Substitutions in a nanobody against a Formosa TonB-dependent receptor

The target was a TonB-dependent receptor from Formosa, possibly a single domain of it: MSLKLTIFYLLFSFVSIPQEIKISGKVQDQNDLPISYANIILINKQDSSKILGTITNESGYFVIENIQAGTYNLEVSFVGYSSYTSELVIDKVLYLEPVALKEASQEELKVIEVFVDEPNE

The starting nanobody, numbered sequentially along the chain, was: QLQLVESGGGLVQAGGSMRLSCAASGSISNNFMGWHRQAPGKQRELVAAIIAGRIYYDDSVKGRFTISRDNTKNTVYLQMNSLKVEDTAVYYCARLNLVSNSQIYWGQGTQVTVSS

In silico complex, binder last:
């Protein structure tokens, strides 16, 4: 008599409880002076509907909370400066190196003004 | 209370054009404003955005779609030209108010259907 072993398929979807994470950093100019109210945006690379953002405070610091672990595009921008972009793997609390923004070139400044409701062409 | 109302969707033949509008209940200056789309059975994806004076386009729509805004009307537009069947999706307006701990806000969506 052979014992029939019923293989129980454990549909263990590993319940990955999303870890909500905090990151912080500083934004400054090329002279190490803080840039207040710079825009900080995180866009999840695998789910671009997951977008978070903040601004820097008067001392150029920012915090973004409630981040699910994942890989993100970080964008830092402020009027008159070229945007900074970087890929971040966020799997724990991160204290970012300072982001130094470069002044926008004359060509970049023209592009910025194109979409301020300019009904040409 | 923040509200986003999309309009302008519908049925269009491949090669045609369509313009979507998104009216916001408040000022959209210095905000992230974007258009995402979700095809049946697919994940919502970013199509175009205005981010602090910059414009982003997904590679699949670059040269065919144009995002614009009118800050006096608090409205964002998506002009879609040379439409393809692959552009068929629900299109969502998105807004991120850039303040501490900001979260994205979504409109209800508008259906765009491109027939061959």
């Amino acid at each position: 008599m052979s014992l029939k072993l019923t293989i129980f398929y454990l549909l263990f979807s590993f319940v990955s409880i999303p870890q909500e994470i905090k990151i912080s950093g500083k934004v400054q100019d090329q002279n190490d002076l803080p840039i207040s109210y710079a825009n900080i945006i995180l866009i999840n690379k695998q789910d671009s509907s997951k977008i978070l953002g903040t601004i820097t405070n008067e001392s150029g610091y920012f915090v973004i909370e409630n981040i699910q672990a994942g890989t993100y595009n970080l964008e830092v921008s402020f009027v008159g400066y070229s945007s900074y972009t970087s890929e971040l793997v966020i799997d724990k609390v991160l204290y970012l190196e300072p982001v130094a923004l470069k002044e926008a070139s004359q060509e970049e400044l023209k592009v910025i003004e194109v979409f301020v409701d300019e009904p040409n062409e | 209370q923040l509200q986003l109302v999309e309009s302008g969707g519908g049925l269009v033949q491949a090669g045609g054009s369509m313009r979507l509008s998104c009216a916001a209940s408040g000022s959209i200056s210095n905000n992230f404003m974007g258009w995402h789309r979700q095809a049946p059975g697919k994940q919502r994806e970013l199509v175009a955005a205005i981010i602090a004076g910059r414009i982003y386009y997904d590679d699949s729509v670059k040269g065919r779609f144009t995002i614009s805004r009118d800050n006096t009307k608090n409205t964002v537009y998506l002009q879609m030209n040379s439409l393809k069947v692959e552009d068929t999706a629900v299109y969502y307006c998105a807004r991120l108010n850039l303040v501490s701990n900001s979260q994205i806000y979504w409109g209800q969506g508008t259906q765009v259907t491109v027939s061959s």

Every structure and binding outcome here was computed, with nothing measured experimentally.

The first variant changed the binder's Ile51 to Leu and Arg54 to Ala, both in CDR2, and was predicted to be very harmful. Ile51 had rested on target Ile41 and Glu75, while Arg54 formed a salt bridge with Glu75 and touched Ser83. Alanine offers neither that reach nor that charge, a plausible reason no reliable binding pose emerged.

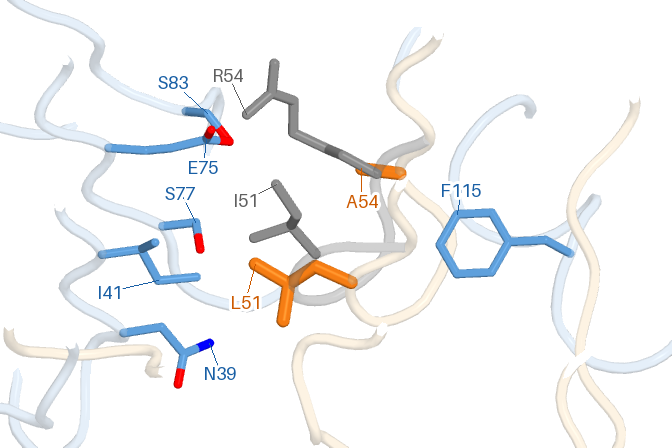
Ile51 to Leu and Arg54 to Ala on the earlier pose near target Ile41, Glu75 and Ser83, with old side chains gray, new ones orange and target residues blue. Throughout, dashed lines are the polar contacts of just the one model drawn; only those that persist from model to model count as bonds in the text.

Pairing Phe32 to Leu in CDR1 with Arg54 to Ala was also predicted to be very harmful. The Phe32 ring had covered target Ile41 and Ile51, a hydrophobic patch that leucine might fill less well. The variant had no dependable pose, and either substitution could have been responsible.

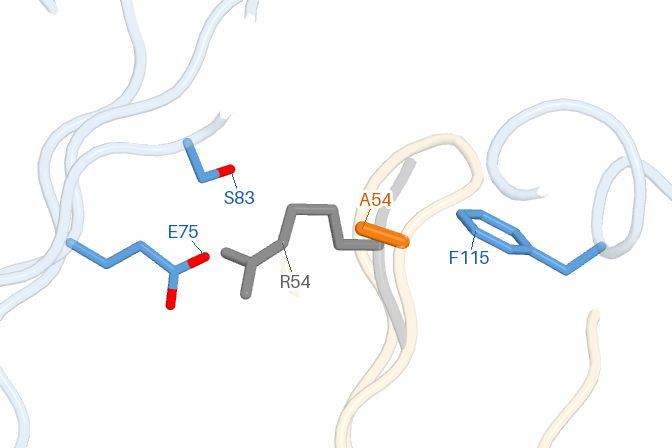
Arg54 to Ala on the earlier pose, beside target Glu75 and Ser83.

Phe32 to Leu with Asn97 to Arg in CDR3 was predicted to be strongly harmful. Asn97 had made no lasting target contact, so the lost ring was the more visible cost, but the binder's placement was too uncertain to clear the bulky arginine.

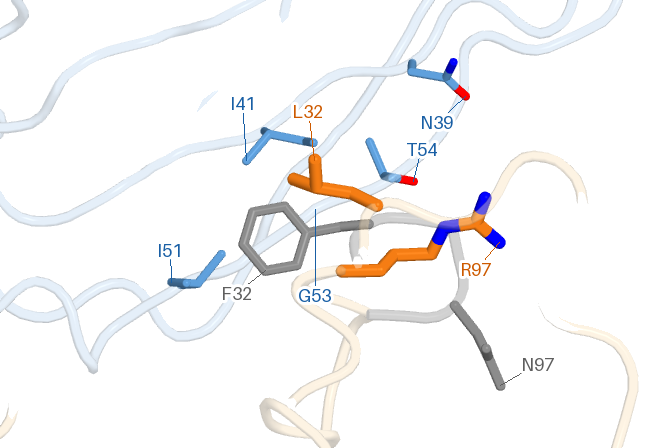
Phe32 to Leu and Asn97 to Arg on the earlier pose, near target Ile41, Ile51 and Gly53.

Within CDR3, Leu96 to Asn plus Asn97 to Arg was predicted to be very harmful. Leu96 had grazed target Ile41, Ile51, Leu52 and Gly53. No convincing complex formed, perhaps because a polar amide suited those greasy surroundings poorly.

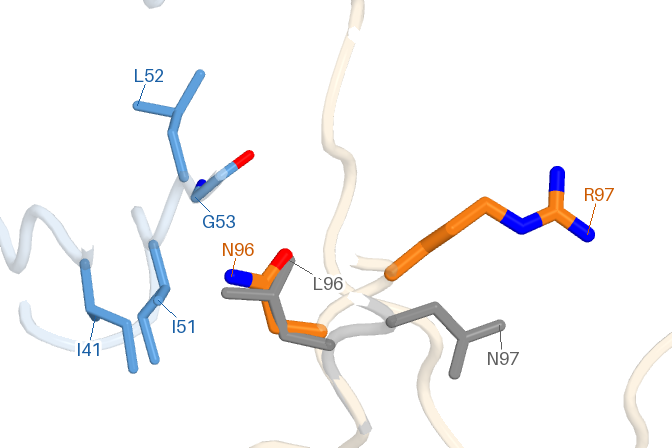
Leu96 to Asn and Asn97 to Arg on the earlier pose, by target Ile41, Ile51 and Leu52.

Combining Arg54 to Ala with Asn97 to Arg was predicted to be harmful, though less severely. It removed the side chain that reached target Glu75 and Ser83, and adding an arginine in another loop did not secure a pose.

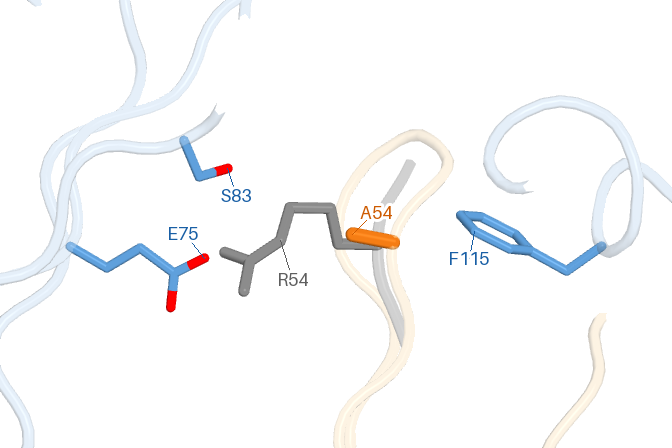
Arg54 to Ala on the earlier pose, with target Glu75, Ser83 and Phe115.

Ile51 to Leu alongside Asn97 to Arg was predicted to be highly harmful. It reshaped the side chain facing target Ile41 and Glu75, but with no trustworthy pose, contacts could not explain the loss.

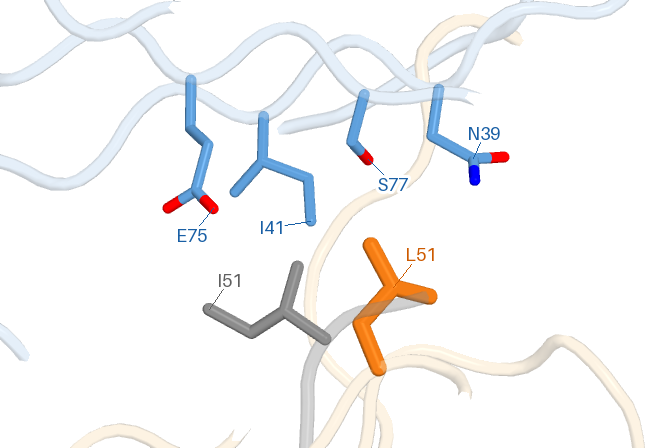
Ile51 to Leu on the earlier pose, near target Asn39, Ile41 and Glu75.

The CDR3 pair Leu96 to Asp and Ser102 to Gly was predicted to be very harmful. Ser102 had hydrogen bonded to the backbone of target Gly53. Glycine may have loosened the loop, while aspartate brought charge toward hydrophobic residues, and the binder found no clear position.

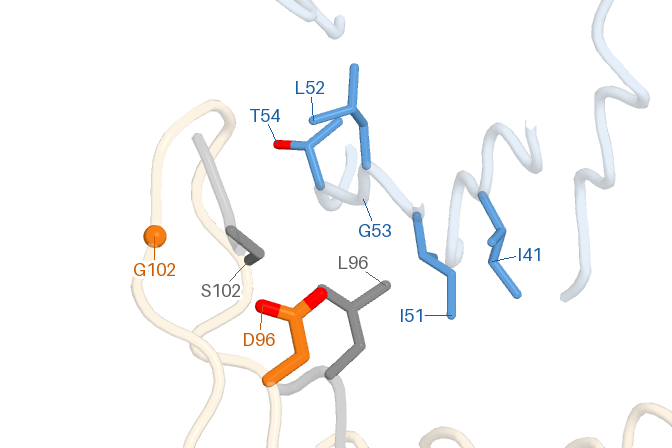
Leu96 to Asp and Ser102 to Gly near target Ile51, Leu52 and Gly53.

Ile50 to Val in CDR2 with Leu98 to Asn in CDR3 was likewise predicted to be very harmful. Ile50 had leaned on target Phe115, and Leu98 on Asn39 and Ile41. Both substitutions removed hydrophobic surface, possibly explaining the unresolved pose. The starting nanobody remained the best design so far.

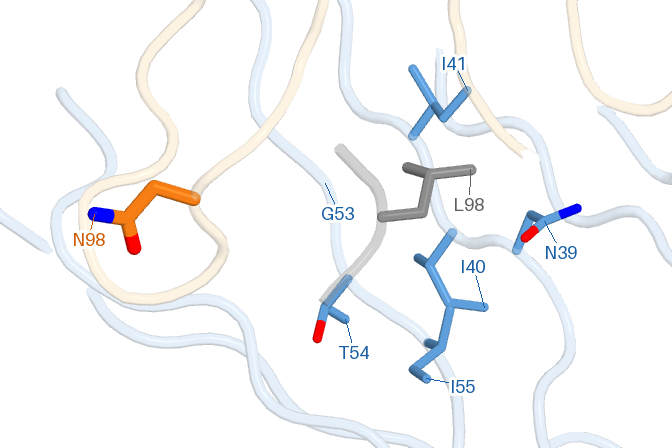
Leu98 to Asn on the earlier pose, beside target Asn39 and Ile41.

Asn31 to Asp in CDR1 with Ile51 to Leu was predicted to be helpful, and both were carried forward. Position 31 had no steady contact before or after, while Leu51 lay against target Asn39 and Ile41 and left Glu75. The pose shifted, bringing binder Leu98 onto target Thr54 and binder Val99 onto target Ile55. Meanwhile, binder Ile55 slipped from target Phe115, and Ser102 lost contacts with target Gly53. Leu51 had also appeared in harmful variants, so its value seemed to depend on its partner.

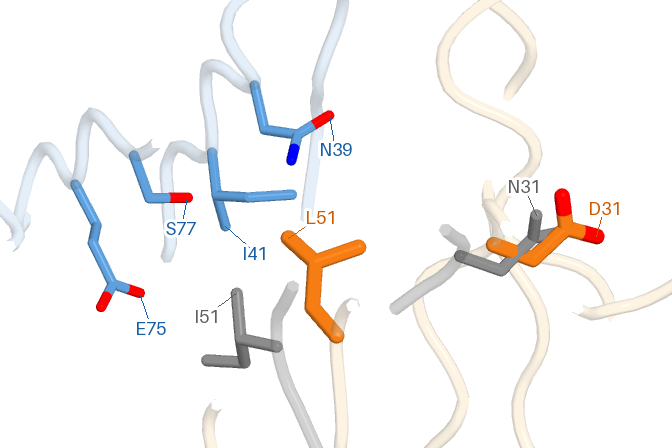
Ile51 to Leu and Asn31 to Asp, with target Asn39, Ile41 and Glu75.

Asn101 to Gln and Ile104 to Leu, both in CDR3, were together predicted to be helpful and joined the best design so far. Gln101 only brushed target Gly53, and Leu104 sat on target Ile51 as isoleucine had. Such similar contacts did not explain the gain.

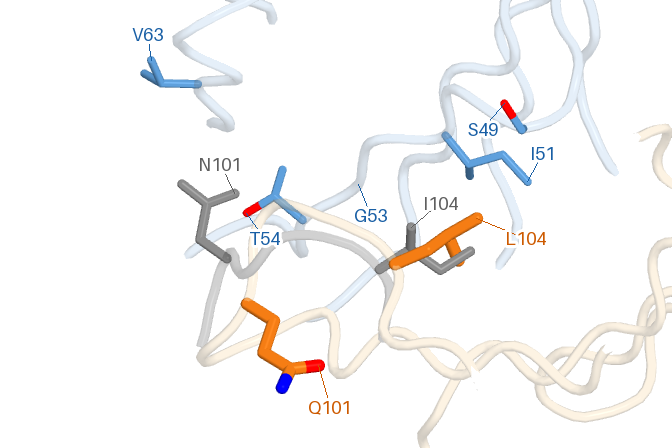
Ile104 to Leu and Asn101 to Gln near target Ile51, Gly53 and Thr54.

Gln103 to Phe with Leu104 to Val was predicted to be very harmful. Position 103 in CDR3 remained peripheral and Val104 still met target Ile51, but framework His36 lost its packing against target Ser49. The shorter valine may have supported this edge less well.

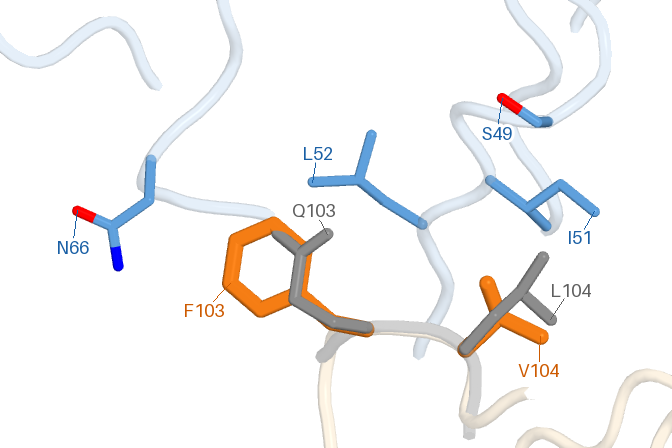
Leu104 to Val and Gln103 to Phe near target Ser49, Ile51 and Leu52.

Ala52 to Ser in CDR2 with Leu104 to Ala was predicted to be strongly harmful. Position 52 still skimmed target Asn39, and Ala104 still reached target Ile51. The binder shifted, however, gaining a backbone hydrogen bond from framework Arg44 to target Ser48 while His36 again left Ser49, consistent with position 104 needing more bulk.

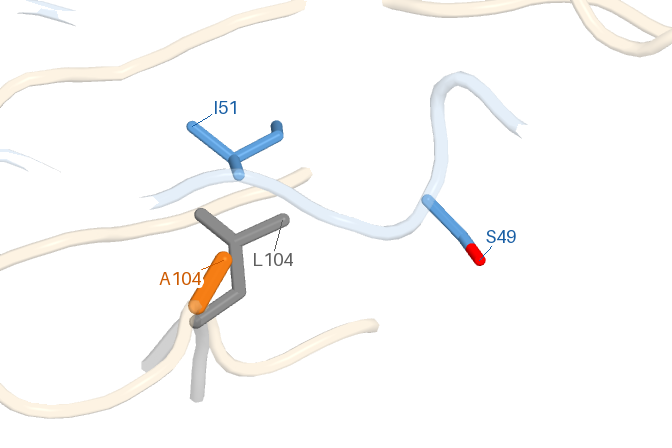
Leu104 to Ala beside target Ser49 and Ile51.

Phe32 to Pro with Leu51 to Asp was predicted to be very harmful. Proline kept target Ile41 but lost Ile51, and aspartate traded packing on Asn39 and Ile41 for a probably repulsive approach to Glu75. The pose moved, rearranging framework bonds to target Ser48 and separating binder Leu96 from target Leu52.

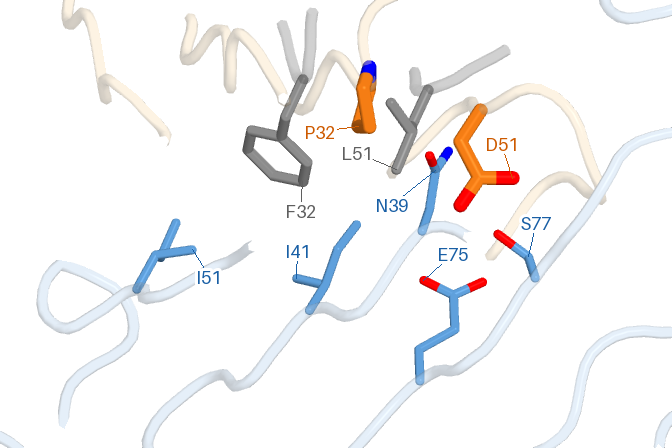
Leu51 to Asp and Phe32 to Pro near target Ile41, Ile51 and Glu75.

In CDR3, Leu98 to Pro with Val99 to Gln was predicted to be highly harmful. Leu98 had spanned target Asn39, Ile41, Gly53, Thr54 and Ile55, with Val99 also on Ile55. A constrained proline and a polar glutamine probably disrupted that broad packing, and no credible pose remained.

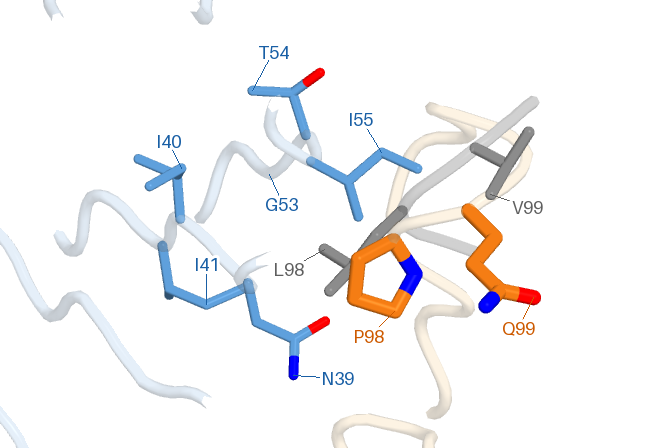
Leu98 to Pro and Val99 to Gln near target Ile41, Thr54 and Ile55.

Changing Phe32 to Tyr while returning Leu51 to Ile was predicted to be very harmful. Tyr32 kept only target Ile51, and binder Ile51 only target Ile41. Gln101 gained a hydrogen bond to the target's Val63 backbone, but His36 lost its hold on target Ser48 and Ser49. This patch seemed sensitive even to conservative substitutions.

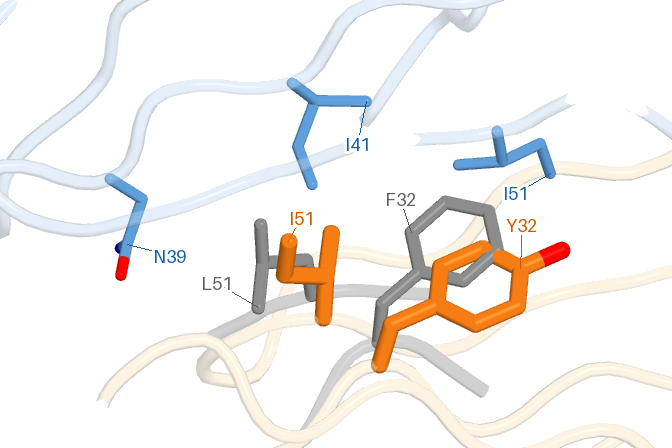
Leu51 to Ile and Phe32 to Tyr with target Asn39, Ile41 and Ile51.

Ile55 to Arg and Tyr57 to Lys in CDR2 were together predicted to be harmless, with no clear gain, and were not kept. Arg55 lay more fully against target Phe115, while position 57 stayed unengaged. A shifted pose let binder Tyr56 hydrogen bond to target Glu75, so added contacts did not guarantee improvement.

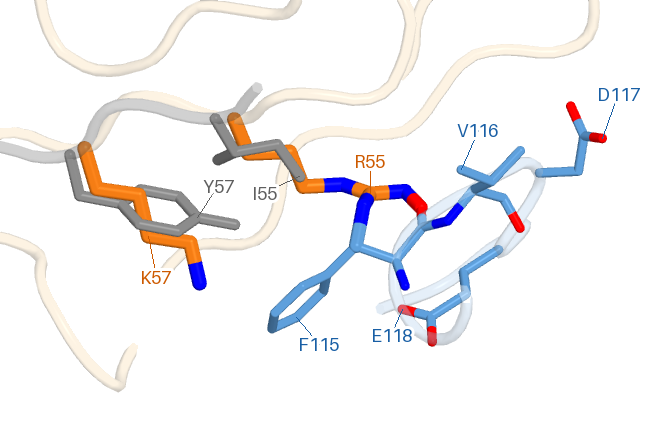
Ile55 to Arg and Tyr57 to Lys near target Phe115, Asp117 and Glu118.

Arg54 to Ser with Leu104 to Phe was predicted to be very harmful. Position 54 exchanged its hydrogen bond and packing with target Ser83 for a bond to Glu75. Phe104 stayed on target Ile51, and binder Leu46 and Gln101 gained contacts, but His36 lost its bond to the target's Ser48 backbone. Either the short serine or the larger ring could have spoiled the fit.

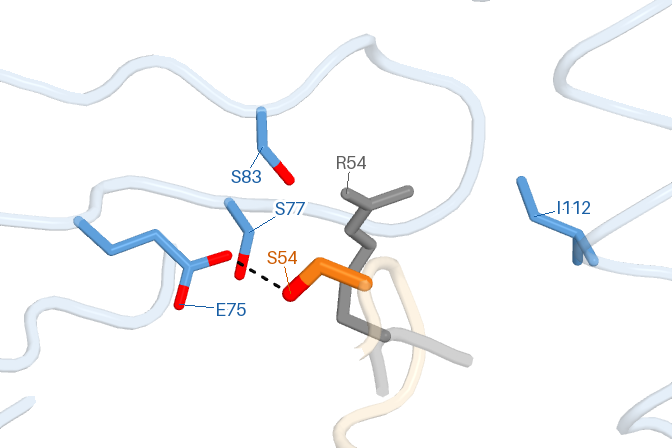
Arg54 to Ser near target Glu75, Ser77 and Ser83.

Gly53 to Asp with Arg54 to Lys in CDR2 was predicted to be helpful and gave the best design so far. Where glycine had hardly reached target Ile112, Asp53 packed against both Val79 and Ile112. Lys54 left target Ser83 to lie on Ser77 and hydrogen bond to the Tyr81 backbone. The wider footprint probably helped, though neither substitution was tested alone.

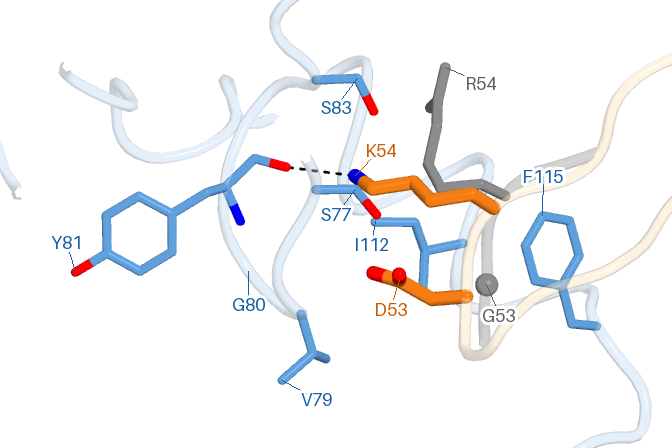
Arg54 to Lys and Gly53 to Asp among target Ser77, Val79, Tyr81 and Ile112.

Asn97 to Arg with Leu104 to Asp was predicted to be very harmful. Position 97 had been unengaged, whereas Leu104 had covered target Ile51. Placing a charge against that hydrophobic residue was probably costly, and the binder could not be placed reliably.

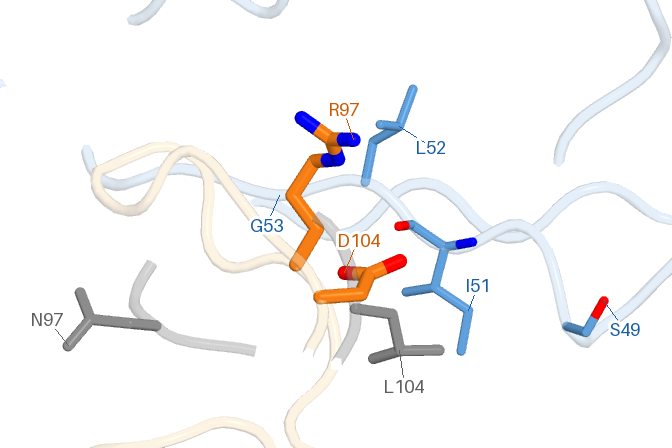
Leu104 to Asp and Asn97 to Arg on the earlier pose, near target Ser49 and Ile51.

The best design overall carried Asn31 to Asp, Ile51 to Leu, Gly53 to Asp, Arg54 to Lys, Asn101 to Gln and Ile104 to Leu. It had a confidently modelled interface and was predicted to be far better than the start: QLQLVESGGGLVQAGGSMRLSCAASGSISNDFMGWHRQAPGKQRELVAAILADKIYYDDSVKGRFTISRDNTKNTVYLQMNSLKVEDTAVYYCARLNLVSQSQLYWGQGTQVTVSS

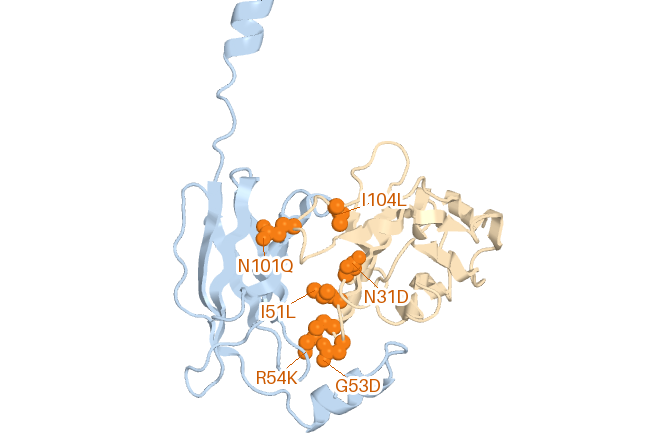
The whole final complex, with the target pale blue, the binder pale orange and substituted side chains as orange spheres.

The predictions favored hydrophobic coverage around target Ile41 and Ile51, supplied by the binder's Phe32 and leucines at 51, 96, 98 and 104. Beside that patch, they favored Asp53 against target Val79 and Ile112, with a long, positively charged side chain at 54. Binder Gln101 hydrogen bonded to target Thr54, and binder Ile55 rested on Phe115. Framework His36, Gln43, Leu46 and Trp106 held the target loop from Gln46 to Ser49, and several harmful variants weakened the His36 contacts.

Because substitutions came in pairs, individual preferences remained inferences. The predictions argued against replacing Phe32, putting polar residues or proline in place of those leucines, shortening position 54 to alanine or serine, or making position 104 smaller or aromatic. Arginine at 97 appeared only in variants predicted to be harmful.